A nanobody against the RNA-binding protein KhpA

One aspartate on a loop of KhpA, an RNA-binding protein from Actinomycetota, sits in a cradle of hydrogen bonds from the starting nanobody's CDR2 loop. The target sequence used here may be only one domain of the protein. All structures are models, and whether an edit strengthens, weakens or maintains binding is computed rather than measured.

Target: MTDAADKVEGLVEFVARSLVDEPDSVTVTSFEEDDGTLVIEVSASGSEVGKLIGRGGRTINAIRSVVRAAAVKREQRILVDVVDPE

Starting nanobody: QVQLVESGGGLVQAGGSLRLSCAASGFTISDFNSYWYRQAPGKEREWVAAISSKGSRTRYADSVKGRFTISRDNAKNTVYLQMNSLKPEDTAVYYCNVRRRSDGYILQRYWGQGTQVTVSA

Numbering runs sequentially along each chain, with no antibody scheme. The cradled aspartate is the target's Asp34, and the nearby Phe31 lies against the binder's CDR1 and CDR2. CDR3 pairs its backbone with the target strand at Val82 and reaches the helical residues Ile53 and Ile60. Each round edits the working design, the best so far, and edits carry forward only if the variant outperforms it.

1. Q: What does S52R do in CDR2? A: It underperforms badly in silico, and no reliable binding pose emerges. The binder's Ser52 hydrogen-bonds to target Asp34 and lies against Phe31 and Glu33. Arginine complements those acids in charge, but is probably too long for so tight a spot.

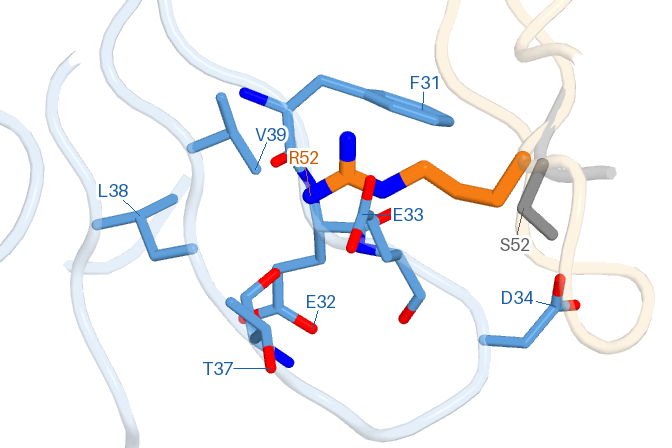
S52R laid onto the earlier design's pose near target Phe31, Glu33 and Asp34, with the old side chain gray, the new one orange and target residues blue. Dashes in these pictures mark polar contacts in a single prediction; the discussion ignores those that don't recur across predictions.

2. Q: How does R109K fare in CDR3? A: Predicted affinity holds steady. Like the arginine, the binder's Lys109 hydrogen-bonds to the backbone of target Asp84 and rests against that residue. It trades contact with Val83 and Pro85 for Glu86, apparently an even exchange.

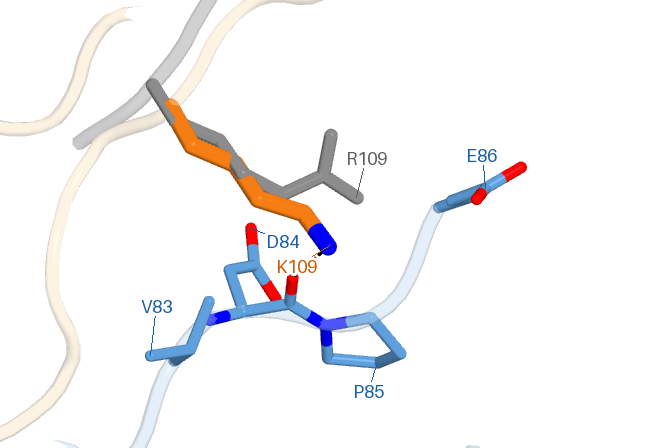
R109K beside target Val83, Asp84, Pro85 and Glu86.

3. Q: What follows from S56G in CDR2? A: The modelled interface is about as good as before. The binder loses a hydroxyl bond to target Asp34 but keeps the backbone bond from this position, while its Leu107 gains a backbone bond with target Asp84. This particular hydroxyl seems dispensable.

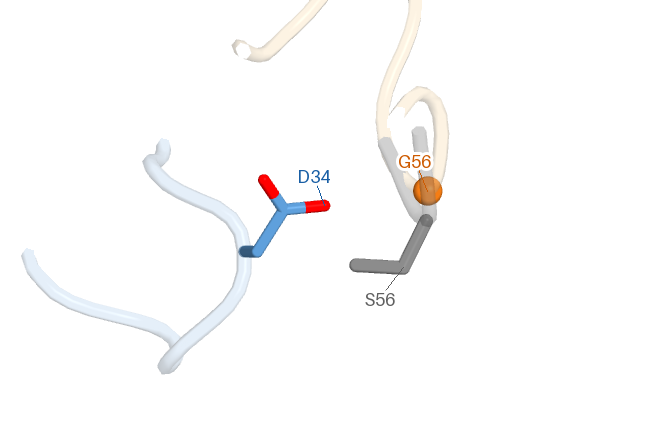
S56G beside target Asp34.

4. Q: What happens with Y35F/I51H/R57E, across CDR1 and CDR2? A: The modelled interface deteriorates sharply, leaving no dependable pose. The binder's Tyr35 and Ile51 only graze the target, whereas Arg57 forms a salt bridge with target Glu32 and bonds to the Glu33 backbone. Putting an acid against this acidic stretch is a plausible cause, though the edits cannot be separated.

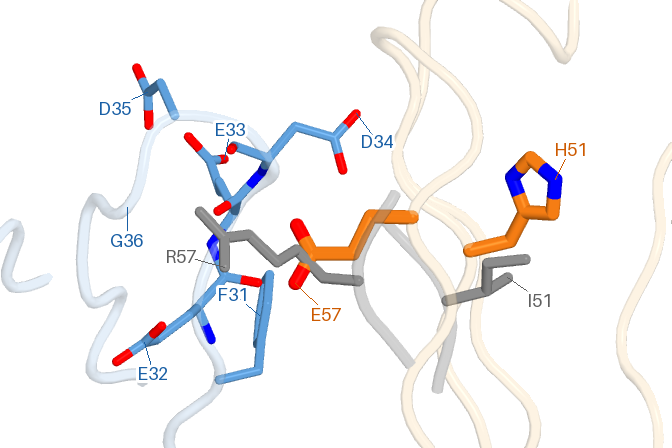
R57E and I51H near target Phe31, Glu32, Glu33 and Asp34.

5. Q: How does G55S/S56L/R59E affect the complex? A: It is predicted to destabilize it greatly, and the binder cannot be placed with confidence. In the working design, binder Gly55 and Ser56 help cradle target Asp34, while Arg59 lies on Phe31 and bonds to the Ser30 backbone. Added bulk may distort the CDR2 turn, and another negative charge may be unwelcome.

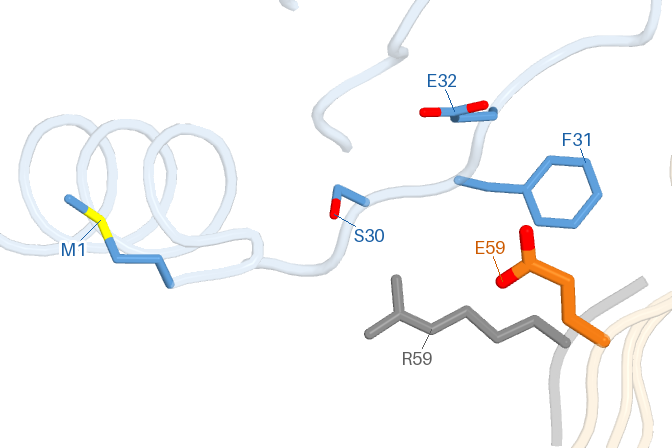
R59E near target Met1, Ser30, Phe31 and Glu32.

6. Q: What comes of S56H/R59F/R109Y, in CDR2 and CDR3? A: Predicted affinity falls, and the pose becomes uncertain. Rings replace binder side chains that hydrogen-bond to target Asp34 and to the backbones of Ser30 and Asp84. They may reproduce that polar geometry poorly, but no single edit can be blamed.

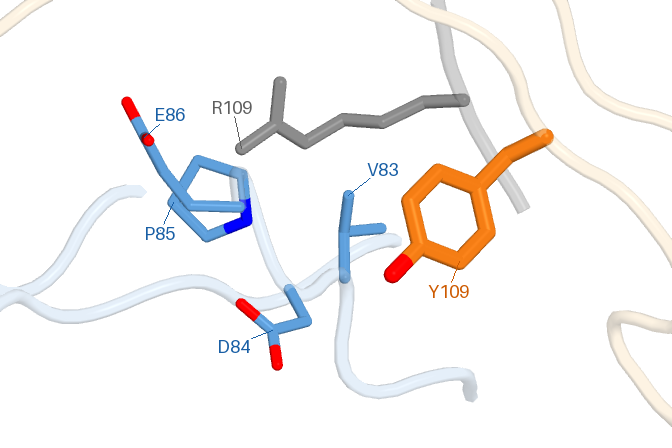
R109Y near target Val83, Asp84, Pro85 and Glu86.

7. Q: What does Q108R do in CDR3? A: The modelled interaction gets stronger, and the edit enters the working design. The binder's Gln108 has no lasting target contact, and Arg108 merely brushes Asp84. Binder Leu107 gains a backbone bond with Asp84, while Arg101, Tyr105 and Arg109 each give up some contact. Attraction to the target's acidic tail may help, but the contacts do not clearly explain the gain, since the same Leu107 bond brought none in round 3.

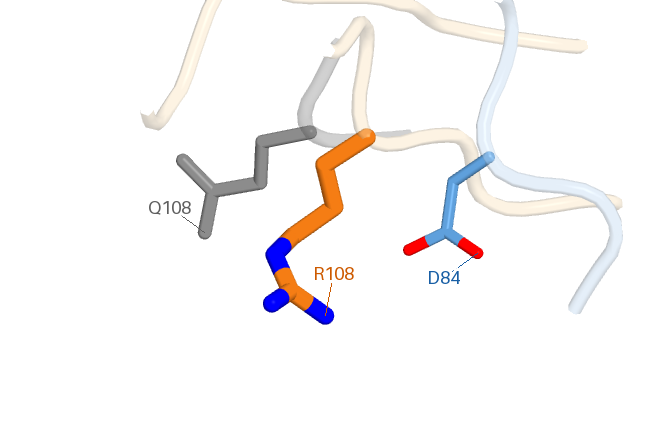
Q108R beside target Asp84.

8. Q: And R109Q, next door? A: It outperforms the working design in silico and is kept. The binder's Gln109 does what the arginine did, touching target Val83 and bonding to the Asp84 backbone, so that job needs no charge. Elsewhere, binder Tyr35 settles against target Glu41, Arg99 meets Val83, and Arg59 forms a salt bridge with Glu9. The shorter, neutral side chain may let the whole binder seat better.

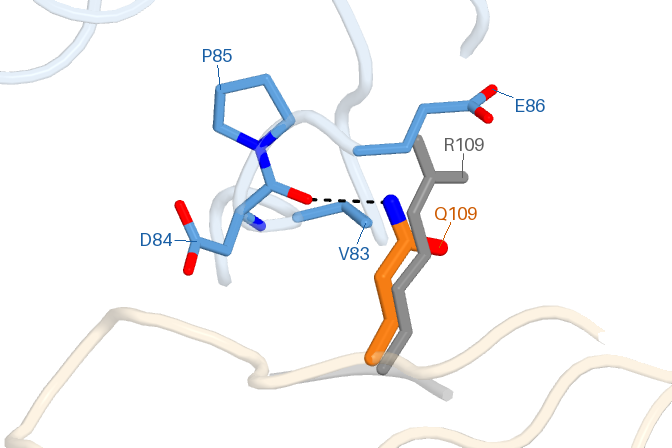
R109Q beside target Val83, Asp84, Pro85 and Glu86.

9. Q: What is the effect of I29F in CDR1? A: The modelled interaction is essentially unchanged. Neither isoleucine nor phenylalanine at this binder position stays in touch with the target, so the swap has little to act on.

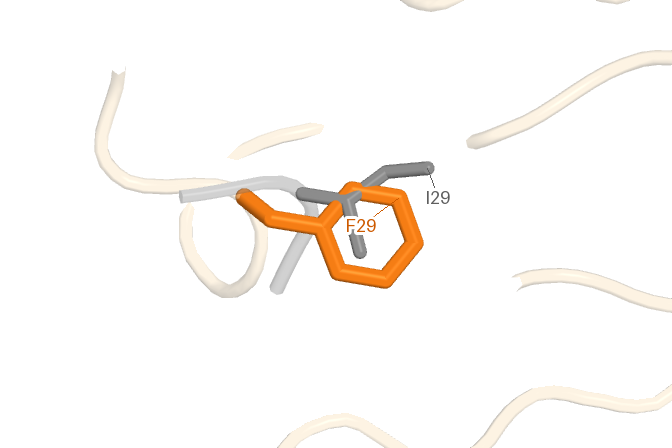
I29F, with no target residue close enough to be drawn.

10. Q: How does A50T/R99I/L107M fare, across CDR2 and CDR3? A: Predicted affinity falls steeply. The binder's Thr50 still touches target Phe31, and Met107 keeps the leucine's contacts while adding Val39. Ile99 retains Val83 but loses the salt bridge with Glu41. Binder Arg59 also parts from target Glu9, and Gly104 from Arg64. A nonpolar residue beside Glu41 may be costly, though it is not tested alone here.

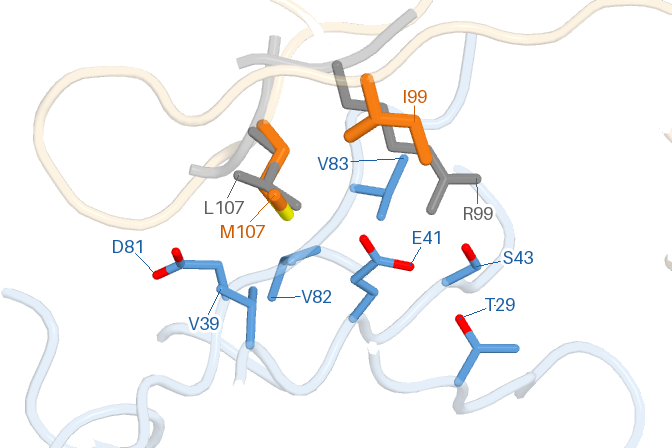
L107M and R99I near target Val39, Glu41, Asp81 and Val83.

11. Q: What does Y105L do in CDR3? A: The modelled interaction gets weaker. The binder's Tyr105 lies across target Ile53, Gly57 and Ile60 and pairs its backbone with Val82. Leucine only skims this area and no longer holds that pairing. It seems to give up the ring's coverage without offering a polar contact in return.

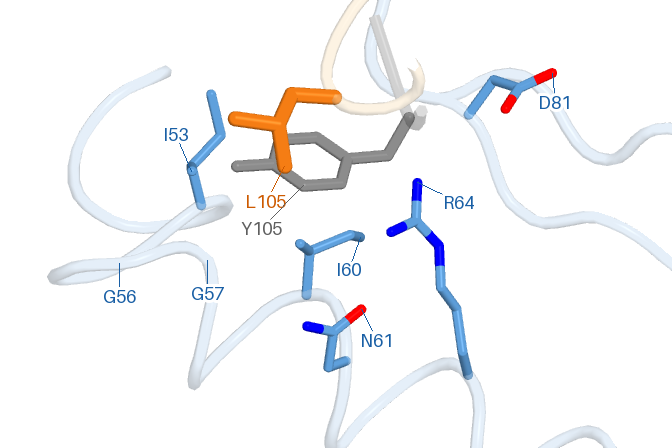
Y105L near target Ile53, Gly57, Ile60 and Arg64.

12. Q: What about R99F, also in CDR3? A: The variant underperforms by a wide margin in silico, with no trustworthy pose. The binder's Arg99 pairs with target Glu41 and leans on Val83. A rigid, uncharged ring cannot complement the acid and may crowd the strands beneath it.

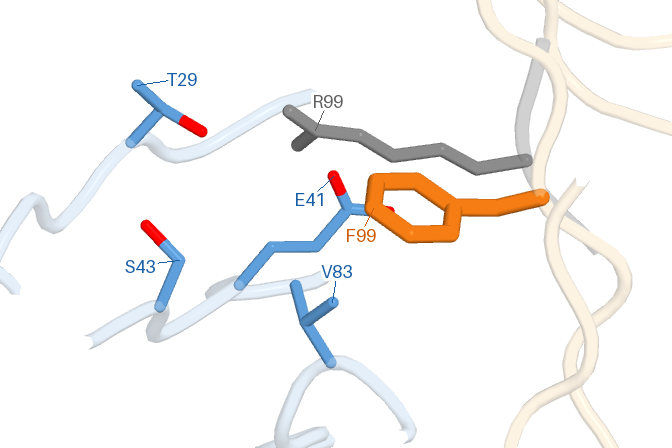
R99F near target Thr29, Glu41, Ser43 and Val83.

13. Q: How does the complex respond to N33S/S52I/G55D, in CDR1 and CDR2? A: The modelled interface deteriorates severely, and no convincing pose remains. In the working design, binder Asn33 touches target Phe31, Ser52 hydrogen-bonds to Asp34, and Gly55 sits close to that aspartate. Isoleucine removes the hydroxyl and Asp55 brings like charges together, so either could upset the cradle.

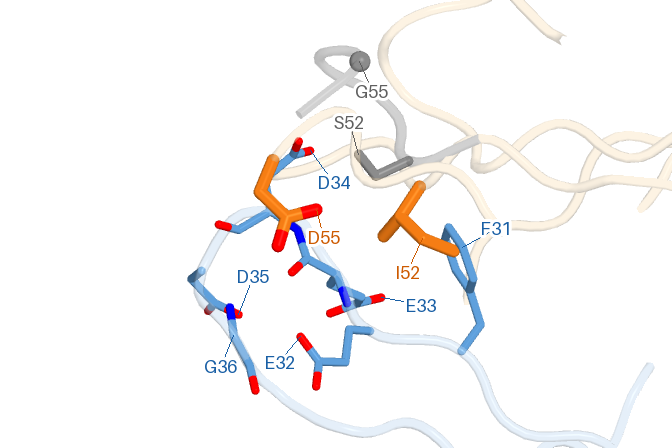
S52I and G55D laid onto the earlier design's pose near target Phe31, Glu33, Asp34 and Asp35.

14. Q: What results from K54T/R101N/L107I, in CDR2 and CDR3? A: Predicted affinity drops a long way, and the binder's placement is unresolved. Its Lys54 lies against target Asp34, Arg101 forms salt bridges with Glu33 and Asp81, and Leu107 covers Glu41, Asp81 and Val83. Losing positive charge over an acidic surface could explain the fall, as could branching close to the backbone at position 107.

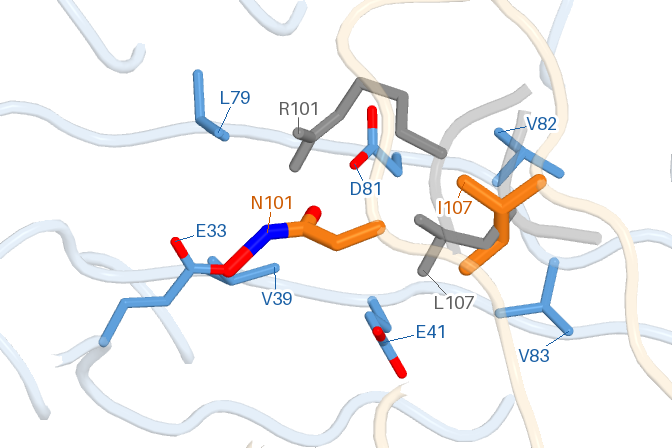
L107I and R101N near target Glu33, Glu41, Asp81 and Val83.

15. Q: What does I29F/A50V/R99K do, with an edit in each CDR? A: It is predicted to stabilize the complex, and all three edits carry forward. The binder's Phe29 stays clear of the target, Val50 touches Phe31 as alanine did, and Lys99 keeps Val83 but drops the Glu41 salt bridge. Binder Tyr35 gains contact with Phe31 as Ser52 loses it, Asn33 bonds to target Glu33, and Arg59 leans on Ser30. Since I29F was neutral alone, a snugger fit from valine or lysine is the likelier source, but neither is isolated.

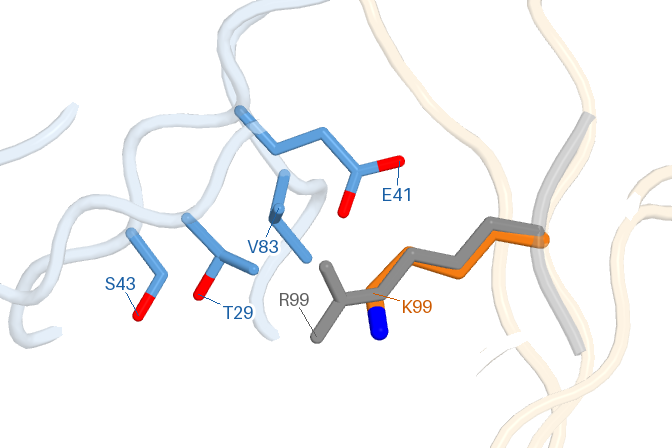
R99K near target Thr29, Glu41, Ser43 and Val83.

16. Q: How does Y35D/I106Y/R108N fare, across CDR1 and CDR3? A: The modelled interaction gets much weaker. The binder's Tyr35 touches target Phe31 and Glu41 and hydrogen-bonds to the latter, whereas Asp35 makes no lasting contact and may be repelled. Asn108 loses the arginine's light touch on Asp84. Tyr106 extends beyond Ile53 to Val49, Val82 and Asp84, but binder Tyr105 leaves Ile60 and Arg59 leaves Glu9. Wider contact at one position does not rescue the set.

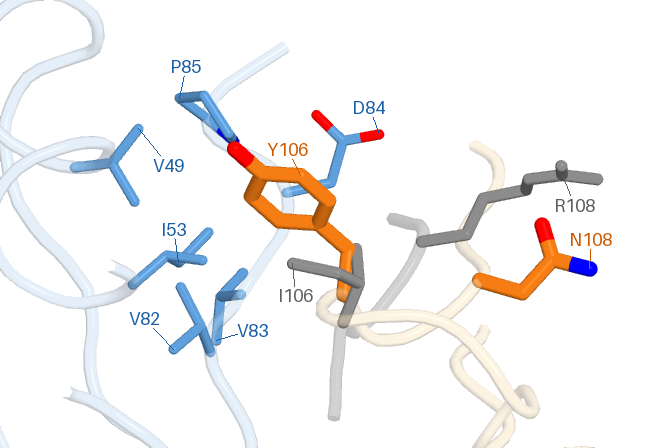
I106Y and R108N near target Val49, Ile53, Val82 and Asp84.

17. Q: What happens with S56G/K99R/L107A, in CDR2 and CDR3? A: It underperforms heavily in silico. The binder's Gly56 keeps its backbone bond to target Asp34, and Arg99 restores the Glu41 salt bridge while leaving Val83. Ala107 preserves the backbone pairing but no longer reaches Glu41 or Val83, and binder Tyr35 loses its packing against Phe31 and Glu41. S56G was neutral earlier and Arg99 served in previous working designs, so the gap left by leucine is the leading suspect.

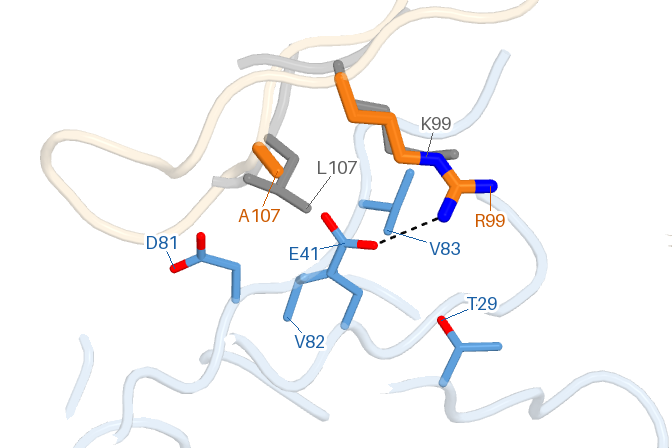
L107A and K99R near target Glu41, Asp81, Val82 and Val83.

18. Q: What does Y105Q do in CDR3? A: Predicted affinity stays about level. The binder's Gln105 gives up the ring's contacts with target Ile53, Gly57 and Ile60, but rests against Arg64, bonds to it through the backbone and keeps the pairing with Val82. Binder Ile106 also gains contact with Val82. These contacts appear to compensate in a way that leucine's did not.

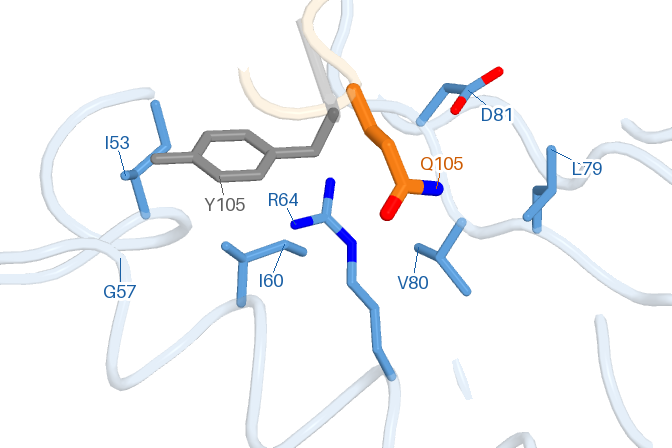
Y105Q near target Ile53, Gly57, Ile60 and Arg64.

The best design overall comes from round 15 and carries I29F/A50V/R99K/Q108R/R109Q. It far outperforms the starting nanobody in silico, and its interface is modelled with confidence.

Final nanobody: QVQLVESGGGLVQAGGSLRLSCAASGFTFSDFNSYWYRQAPGKEREWVAVISSKGSRTRYADSVKGRFTISRDNAKNTVYLQMNSLKPEDTAVYYCNVKRRSDGYILRQYWGQGTQVTVSA

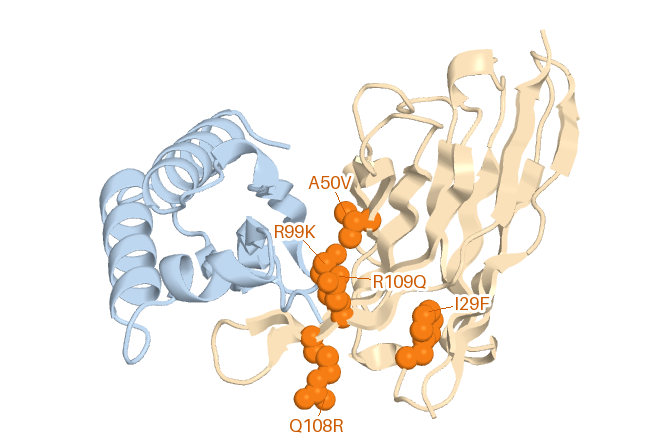
The whole final complex, with the target pale blue, the binder pale orange and the side chains that differ from the start as orange spheres.

What does this target want from a binder? The predictions favor a compact CDR2 turn at binder positions 52 to 56 that offers hydroxyls and backbone hydrogen bonds to target Asp34, with serine at 52 and serine or glycine at 56. Around target Phe31, the best model uses binder Asn33, Tyr35, Val50 and Arg59. Its arginines at 57, 59 and 101 meet target Glu32, Glu9, and the Glu33 and Asp81 pair, respectively, although none was edited alone.

In CDR3, the predictions favor backbone pairing with target Val82 and Asp84, with leucine at 107 covering the neighboring side chains. Position 99 does best with a flexible, positive side chain, even without a salt bridge. Position 105 accepts tyrosine on the helical patch or glutamine against target Arg64. Arginine is preferred at 108, and neutral glutamine at 109.

The models argue against arginine at 52, phenylalanine at 99 and leucine at 105. On the less certain evidence of combined edits, they also disfavor new acids facing this acidic surface, added bulk in the CDR2 turn and a shortened side chain at 107.